Engineer: The target is an alkaline proteinase inhibitor/outer membrane lipoprotein Omp19 domain-containing protein from Pseudomonadota.

Target sequence: MPTDAWVGQWNGPEGTFLKVAGSHGTYDLTLSNLDGPRSFKGTADGDTIRFERDGKPQVLRATNGEGTGMKWLADKTECLVVAPGEGFCRE

Starting nanobody, numbered sequentially: QVQLVESGGGLVRTGGSLRLSCAASGSLSSNYLMKWYRQAPGLQREWIATIYRRGSPKYASSVEGRFTGSRENEETVYLYLNNLEPEDTAVYYCEVSDLFTPDSYWGQGTQVTVSS

Predicted structure:
């Protein structure tokens, strides 16, 4: 699974983070943003991880720092993004 | 672009309580992470709490169990200080950080003085 490579911790600004755990297309996601840390179950879908948040489908995607839209992260190269303001990088 | 004003400080005896407020010039709901700090005389500014839009705040171990943070609305947060000790004497600051740009904004602070 390409998304198995995302296992680990990815950091955002000001102590926000995303932790990806699990393997083989099934993941536990801990996402800490403006709403604080919350956990979700994720499922691989090609080169993405899908999960549900507050009754709505969400997609976690790989991008570079510029692709997050967050100037804090603009110089990073290895990032994941969920939604505006929810970008997290590893480099 | 965000202006913050802290209030609610004062002189209180050991064991007493105070409520601090932080009022913003605009909505804090969409882009900003809100935190409380304090600075005692001669010491570095110390993080004490992070106030999220939902769920429980996170606290420094030095204040956990005694201080409680909450959000009143999109412009105002509170910090409830209970069982105050002289070591809690400090200027208390609120701070917000924009998640999109590397900007943060600070209030001017409110003095808390705890007498024995």
């Amino acid at each position: 699974m390409p998304t198995d490579a995302w296992v680990g911790q990815w950091n955002g600004p000001e102590g926000t983070f995303l932790k990806v755990a699990g393997s083989h297309g099934t993941y536990d996601l801990t996402l800490s943003n403006l709403d604080g840390p919350r956990s979700f179950k994720g499922t691989a879908d090609g080169d993405t991880i899908r999960f549900e948040r507050d009754g709505k489908p969400q997609v976690l995607r790989a991008t570079n720092g510029e692709g997050t839209g967050m100037k804090w992260l603009a110089d990073k190269t290895e990032c994941l993004v969920v939604a505006p303001g929810e970008g997290f990088c590893r480099e | 672009q965000v202006q913050l004003v802290e209030s609610g400080g004062g002189l209180v005896r050991t064991g007493g309580s105070l409520r601090l407020s932080c009022a913003a010039s605009g909505s804090l709901s969409s882009n900003y992470l809100m935190k409380w700090y304090r600075q005692a005389p001669g010491l570095q500014r110390e993080w004490i709490a992070t106030i999220y839009r939902r769920g429980s705040p996170k606290y420094a171990s030095s204040v956990e169990g005694r201080f409680t943070g909450s959000r009143e609305n999109e412009e105002t947060v509170y910090l409830y200080l209970n069982n105050l000790e002289p070591e809690d004497t400090a200027v208390y600051y609120c701070e917000v950080s924009d998640l999109f740009t590397p900007d943060s904004y600070w209030g001017q602070g409110t003095q808390v003085t705890v007498s024995s």

Analyst: All structures and outcomes here are computed rather than measured, so real binding may differ.

Engineer: What happens with lysine 35 to proline, serine 97 to glutamate, phenylalanine 100 to isoleucine and proline 102 to valine in the nanobody?

Analyst: Predicted affinity falls sharply. Originally, Lys35 forms a salt bridge with target Glu14, and Ser97 hydrogen-bonds to it. The mutant cannot be placed reliably, but removing a positive charge and adding a negative one beside that acid plausibly contributes.

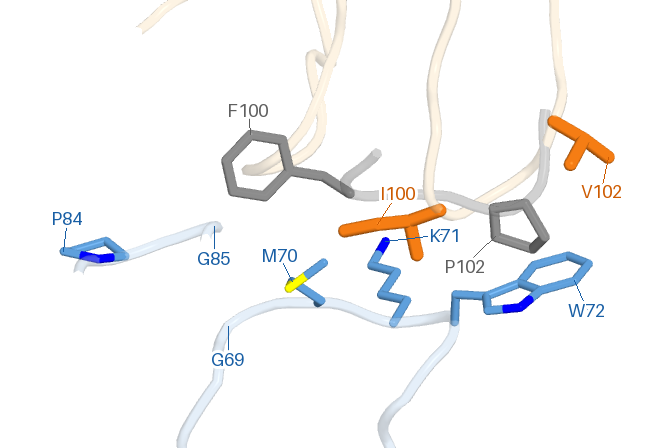
Phenylalanine 100 to isoleucine and proline 102 to valine near target Met70 and Trp72, with old side chains gray, new ones orange and target residues blue. Dashes in these pictures mark polar contacts in a single prediction; the description keeps to bonds found in a majority of the models.

Engineer: And serine 97 to arginine alone?

Analyst: Predicted binding is reduced. Serine's hydrogen bond to target Glu14 goes, and no clear binding mode emerges. Arginine complements the charge but may be too long for these surroundings.

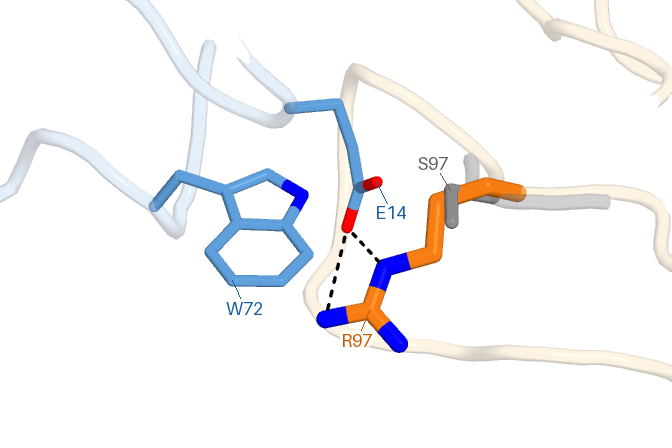
Serine 97 to arginine, with target Glu14 and Trp72.

Engineer: How about tyrosine 32 to proline, arginine 54 to asparagine, leucine 99 to tyrosine and phenylalanine 100 to threonine?

Analyst: This is expected to be a much weaker binder, with uncertain placement. It gives up Arg54's salt bridge to target Asp54 and changes Leu99 and Phe100, which rest against target Leu34 and Met70 respectively. No single replacement can be blamed.

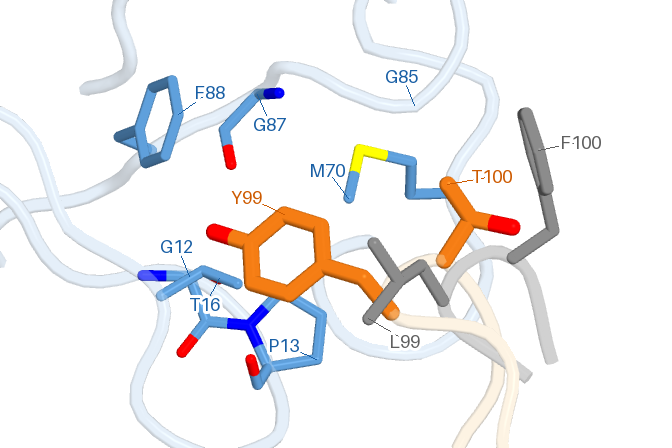
Leucine 99 to tyrosine and phenylalanine 100 to threonine, overlaid on the baseline pose near target Pro13 and Met70.

Engineer: What about tyrosine 32 to arginine, arginine 54 to glutamine, leucine 99 to glutamine and phenylalanine 100 to methionine?

Analyst: That set is predicted to be severely damaging. The new contacts are unresolved, but glutamine cannot preserve Arg54's salt bridge and is probably a poor substitute for Leu99's hydrophobic surface.

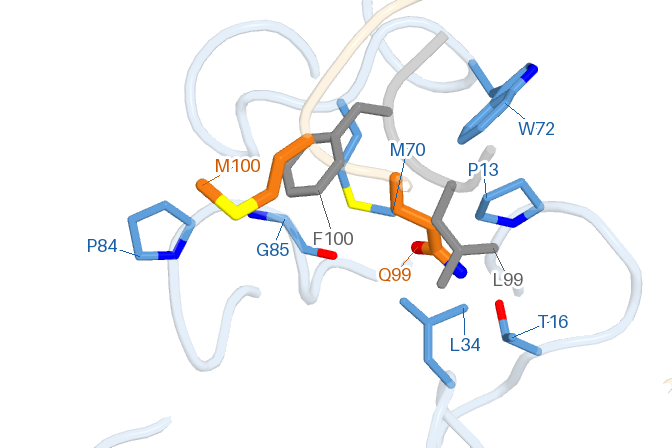
Leucine 99 to glutamine and phenylalanine 100 to methionine, with target Leu34 and Met70.

Engineer: Threonine 101 to isoleucine?

Analyst: It is predicted to be neutral and is not kept. Packing against target Lys71 is lost, while the hydrogen bond to target Trp72 survives. That bond uses the binder's backbone, which may explain the tolerance.

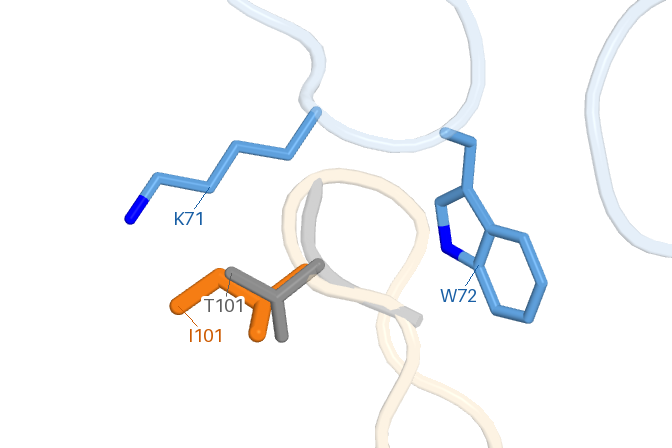
Threonine 101 to isoleucine, with target Lys71 and Trp72.

Engineer: What comes of tyrosine 32 to isoleucine, serine 97 to leucine, leucine 99 to methionine and aspartate 103 to glutamine?

Analyst: Predicted binding is greatly reduced, leaving no dependable arrangement. Tyr32 and Asp103 only graze the target, so likelier causes are losing Ser97's hydrogen bond to target Glu14 and reshaping Leu99.

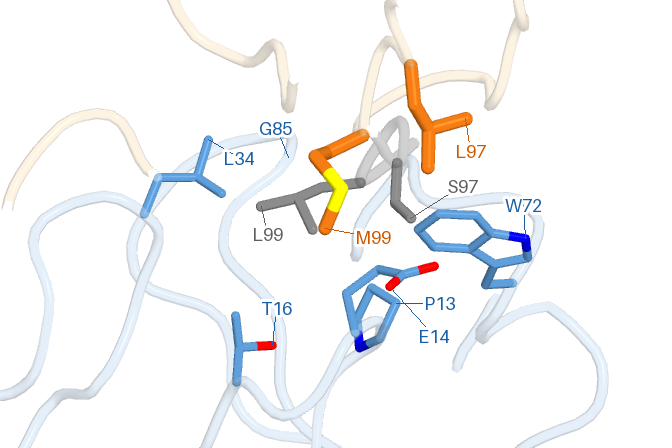
Leucine 99 to methionine and serine 97 to leucine, with target Glu14 and Leu34.

Engineer: And serine 56 to proline?

Analyst: Predicted affinity falls, and the placement becomes uncertain. Ser56 has no lasting target contact, so the contacts do not explain this.

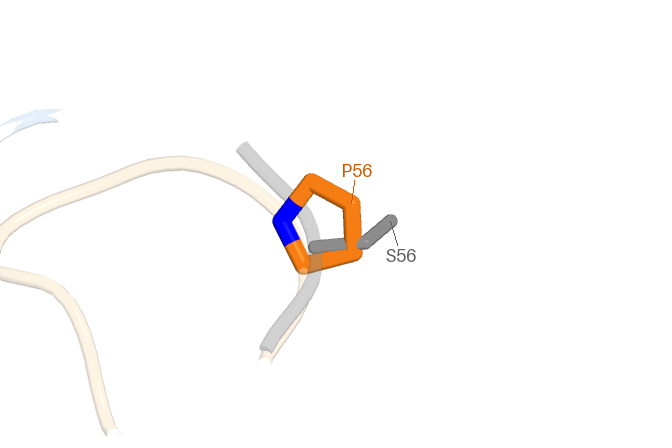
Serine 56 to proline, with no target residue near enough to draw.

Engineer: Aspartate 103 to methionine?

Analyst: Predicted binding is essentially unchanged, and the baseline stays. Either residue merely brushes target Trp72, suggesting that this charge matters little.

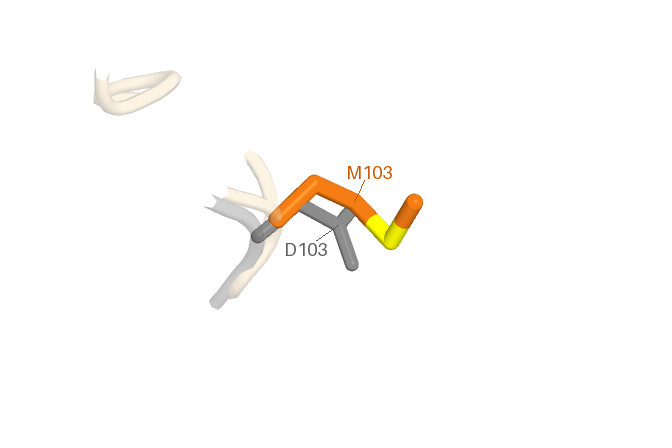
Aspartate 103 to methionine, with no target residue within drawing range.

Engineer: What of serine 29 to arginine, tyrosine 32 to tryptophan, tyrosine 52 to phenylalanine and arginine 53 to tryptophan?

Analyst: The combination is predicted to be deleterious. In the baseline, Tyr52 lies along target Leu34, Asp35 and Gly36, while Arg53 makes a backbone hydrogen bond with that leucine and a salt bridge with the aspartate. The mutant's position is unclear, but tryptophan cannot supply that charge pairing.

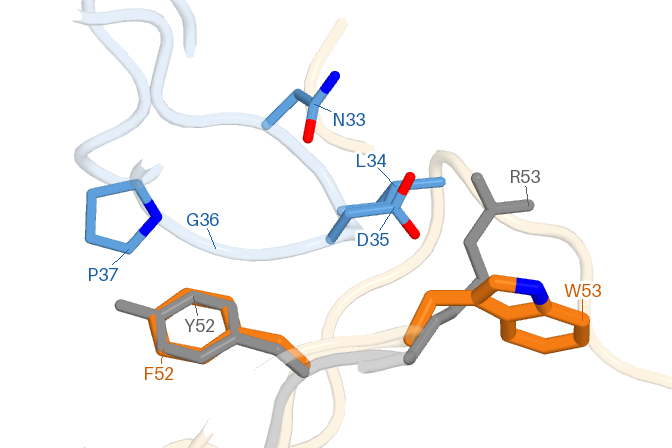
Tyrosine 52 to phenylalanine and arginine 53 to tryptophan, overlaid on the baseline pose near target Leu34 and Asp35.

Engineer: How about serine 30 to arginine, asparagine 31 to histidine, serine 56 to proline and phenylalanine 100 to valine?

Analyst: Predicted affinity rises, and this mutant becomes the baseline. Val100 gives up phenylalanine's packing against target Met70, Pro84 and Gly85 but keeps the backbone hydrogen bond with target Lys71. His31 now skims that proline and glycine, and Leu99 gains contact with target Pro13. Arg30 stays peripheral, and Pro56, unfavorable alone, has no steady contact. The smaller valine may let CDR3 settle differently, though its effect is not isolated.

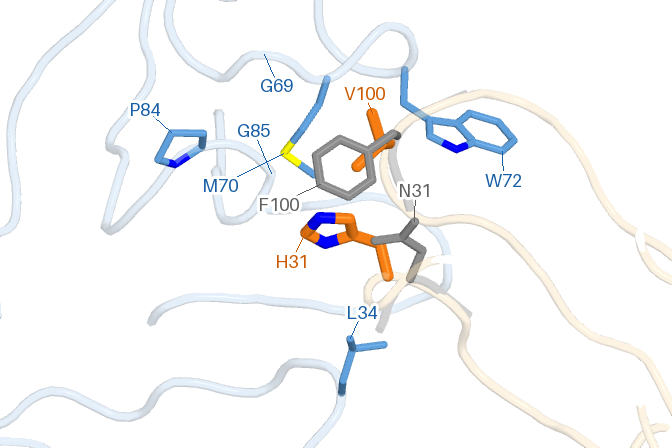
Phenylalanine 100 to valine and asparagine 31 to histidine, with target Met70, Pro84 and Gly85.

Engineer: From there, arginine 30 to glycine, histidine 31 to asparagine, valine 100 to phenylalanine and threonine 101 to glycine?

Analyst: A far weaker binder is expected, with no trustworthy fit. Two recent replacements are reversed, and glycine may loosen the backbone through which Val100 and Thr101 hydrogen-bond to target Lys71 and Trp72.

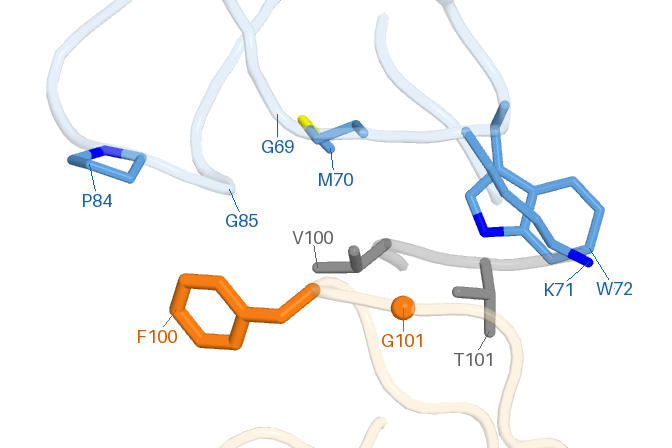
Valine 100 to phenylalanine and threonine 101 to glycine, with target Lys71 and Trp72.

Engineer: And histidine 31 to phenylalanine, proline 57 to asparagine, valine 100 to phenylalanine and proline 102 to alanine?

Analyst: Predicted affinity falls steeply. The set alters His31's light contacts and Pro102's packing against target Lys71 and Trp72, and the new geometry is uncertain. Restoring Phe100 is shared with the previous mutant, making it a suspect without proving it responsible.

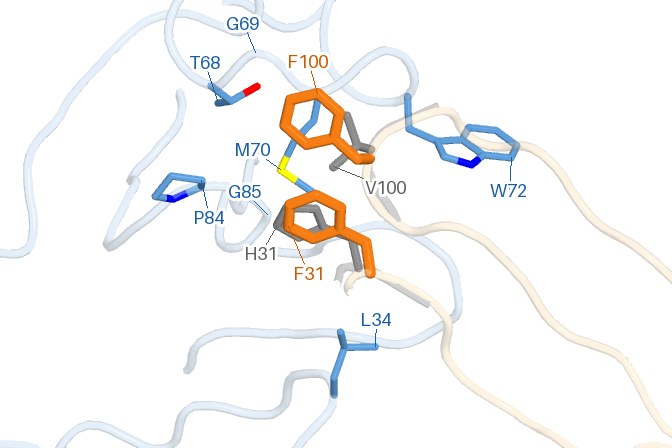
Valine 100 to phenylalanine and histidine 31 to phenylalanine, with target Met70 and Pro84.

Engineer: What about tyrosine 32 to methionine, leucine 33 to phenylalanine, methionine 34 to phenylalanine and proline 102 to alanine?

Analyst: Predicted binding is improved, and all four enter the baseline. Phe33 reaches target Glu14 as well as Leu34, whereas the preceding baseline's leucine meets only Leu34. Met32 remains marginal, binder Phe34 makes no steady contact, and Ala102 still sits against target Lys71 and Trp72. The broader ring at 33 may help offset the lost backbone hydrogen bonds from Asp98 and Thr101 to that tryptophan.

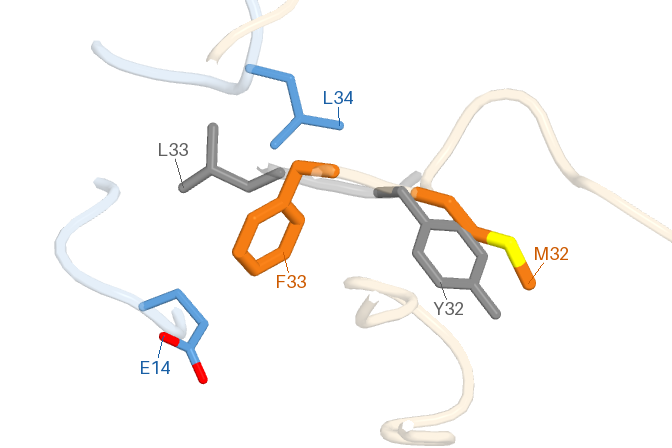
Leucine 33 to phenylalanine and tyrosine 32 to methionine, with target Glu14 and Leu34.

Engineer: Arginine 53 to histidine, arginine 54 to lysine, leucine 99 to tyrosine and alanine 102 to leucine?

Analyst: Together they are predicted to be highly deleterious. Both baseline arginines form salt bridges with target Asp35, and Leu99 nestles among several target residues. No reliable complex emerges, but mostly uncharged histidine could weaken the pairing, and the larger CDR3 residues could crowd the interface.

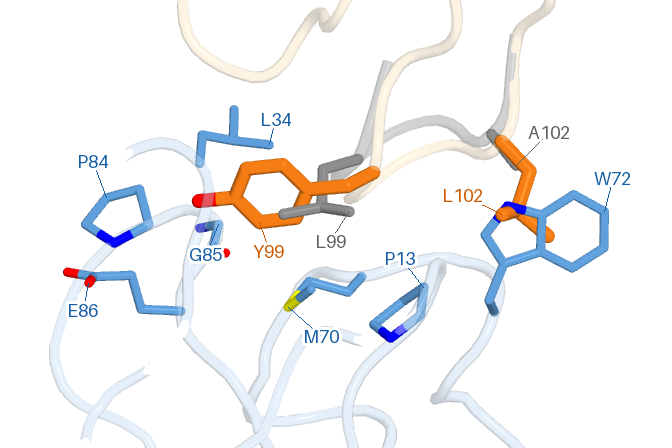
Leucine 99 to tyrosine and alanine 102 to leucine, overlaid on the baseline pose near target Met70 and Trp72.

Engineer: What follows from phenylalanine 33 to leucine, tyrosine 52 to isoleucine, arginine 53 to serine and threonine 101 to serine?

Analyst: This mutant is expected to be a weaker binder. Ser53 retains the backbone hydrogen bond with target Leu34 but loses the packing there and the salt bridge to target Asp35. Ile52 contacts that aspartate instead of the leucine. Positions 33 and 101 keep their partners, which points toward CDR2 as the cause.

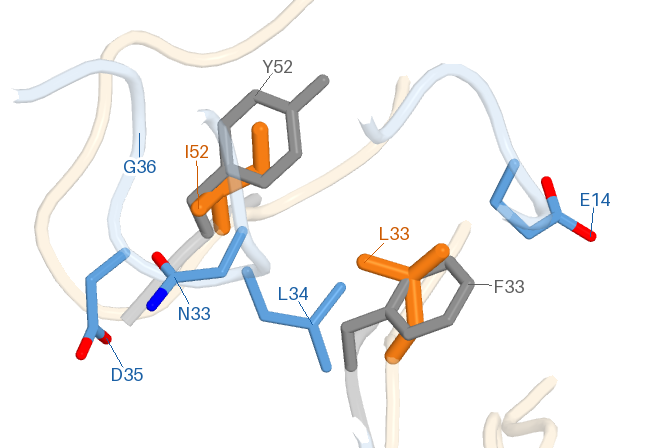
Tyrosine 52 to isoleucine and phenylalanine 33 to leucine, with target Glu14, Leu34 and Asp35.

Engineer: And leucine 99 to serine alone?

Analyst: It is predicted to be very damaging. Leu99 fits among target Pro13, Glu14, Thr16, Leu34 and Met70, and with serine the binder has no settled position. A small polar side chain probably leaves this largely hydrophobic site unfilled.

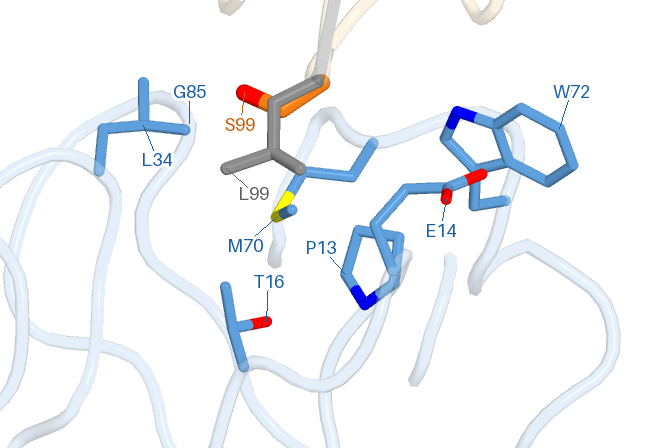
Leucine 99 to serine, with target Pro13, Leu34 and Met70.

Engineer: How about lysine 35 to arginine, arginine 53 to valine, leucine 99 to tyrosine and alanine 102 to phenylalanine?

Analyst: Predicted binding is sharply reduced, and the new contacts are unknown. Arg35 could still pair with target Glu14, but Val53 cannot form a salt bridge with target Asp35, and the aromatic rings may overfill the space around CDR3.

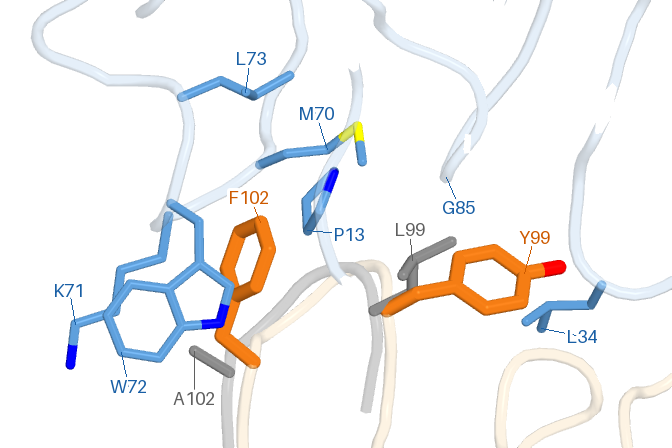
Leucine 99 to tyrosine and alanine 102 to phenylalanine, overlaid on the baseline pose near target Met70, Lys71 and Trp72.

Engineer: What does serine 97 to arginine do on this baseline?

Analyst: Predicted affinity rises greatly, and the replacement is kept. Here Ser97 has no steady target contact, while Arg97 lies against target Trp72, possibly as a cation–π pair. CDR2 adjusts too: Tyr52 hydrogen-bonds to target Glu14's backbone, Arg54 and Gly55 gain backbone hydrogen bonds with target Leu34, and Arg54 no longer sits near the like charge of target Arg38. The same replacement lowers predicted affinity in the starting design, perhaps because serine there has a hydrogen bond to lose and different neighbors.

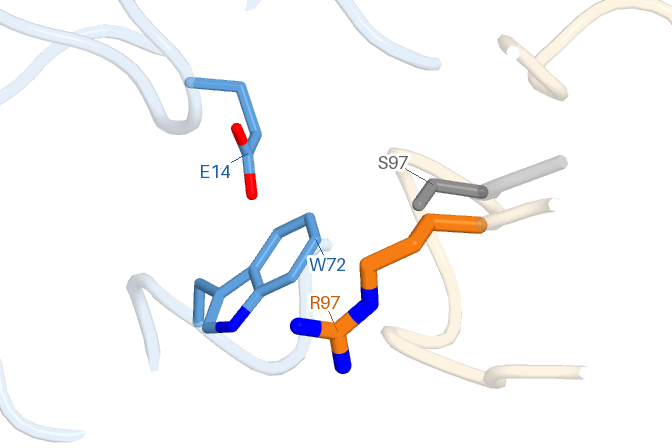
Serine 97 to arginine, with target Glu14 and Trp72.

Engineer: Which design comes out best overall?

Analyst: That mutant does. It has a confidently modelled interface and is expected to be a far stronger binder than the start.

Its sequence: QVQLVESGGGLVRTGGSLRLSCAASGSLSRHMFFKWYRQAPGLQREWIATIYRRGPPKYASSVEGRFTGSRENEETVYLYLNNLEPEDTAVYYCEVRDLVTADSYWGQGTQVTVSS

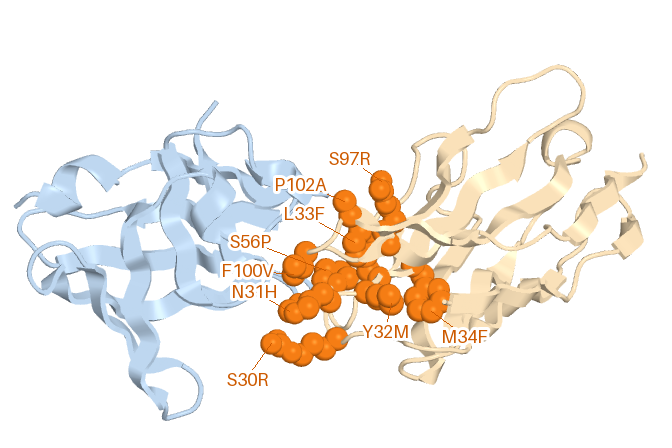
The whole final complex, with the target pale blue, the binder pale orange and side chains that differ from the start as orange spheres.

Engineer: So what does this target want from a binder?

Analyst: The predictions favor hydrophobic packing flanked by positive charges. Leucine suits binder position 99, against target Pro13, Leu34, Met70 and Trp72, with aromatic Phe33 and Tyr52 also covering that target leucine. Binder Lys35 pairs with target Glu14, and Arg53 and Arg54 with target Asp35, although these positions change only in combinations. Arginine at 97 is favored against target Trp72, depending on the surrounding sequence.

Backbone hydrogen bonds join binder positions 53 to 55 to target Leu34, and position 100 to target Lys71. Compact Val100 and Ala102 fit this arrangement, while 101 and 103 appear more permissive. The predictions argue most directly against serine at 99 and, more tentatively, against tyrosine or glutamine there, bulky residues at 102, restoring Phe100, or removing the positive charges facing target Glu14 and Asp35.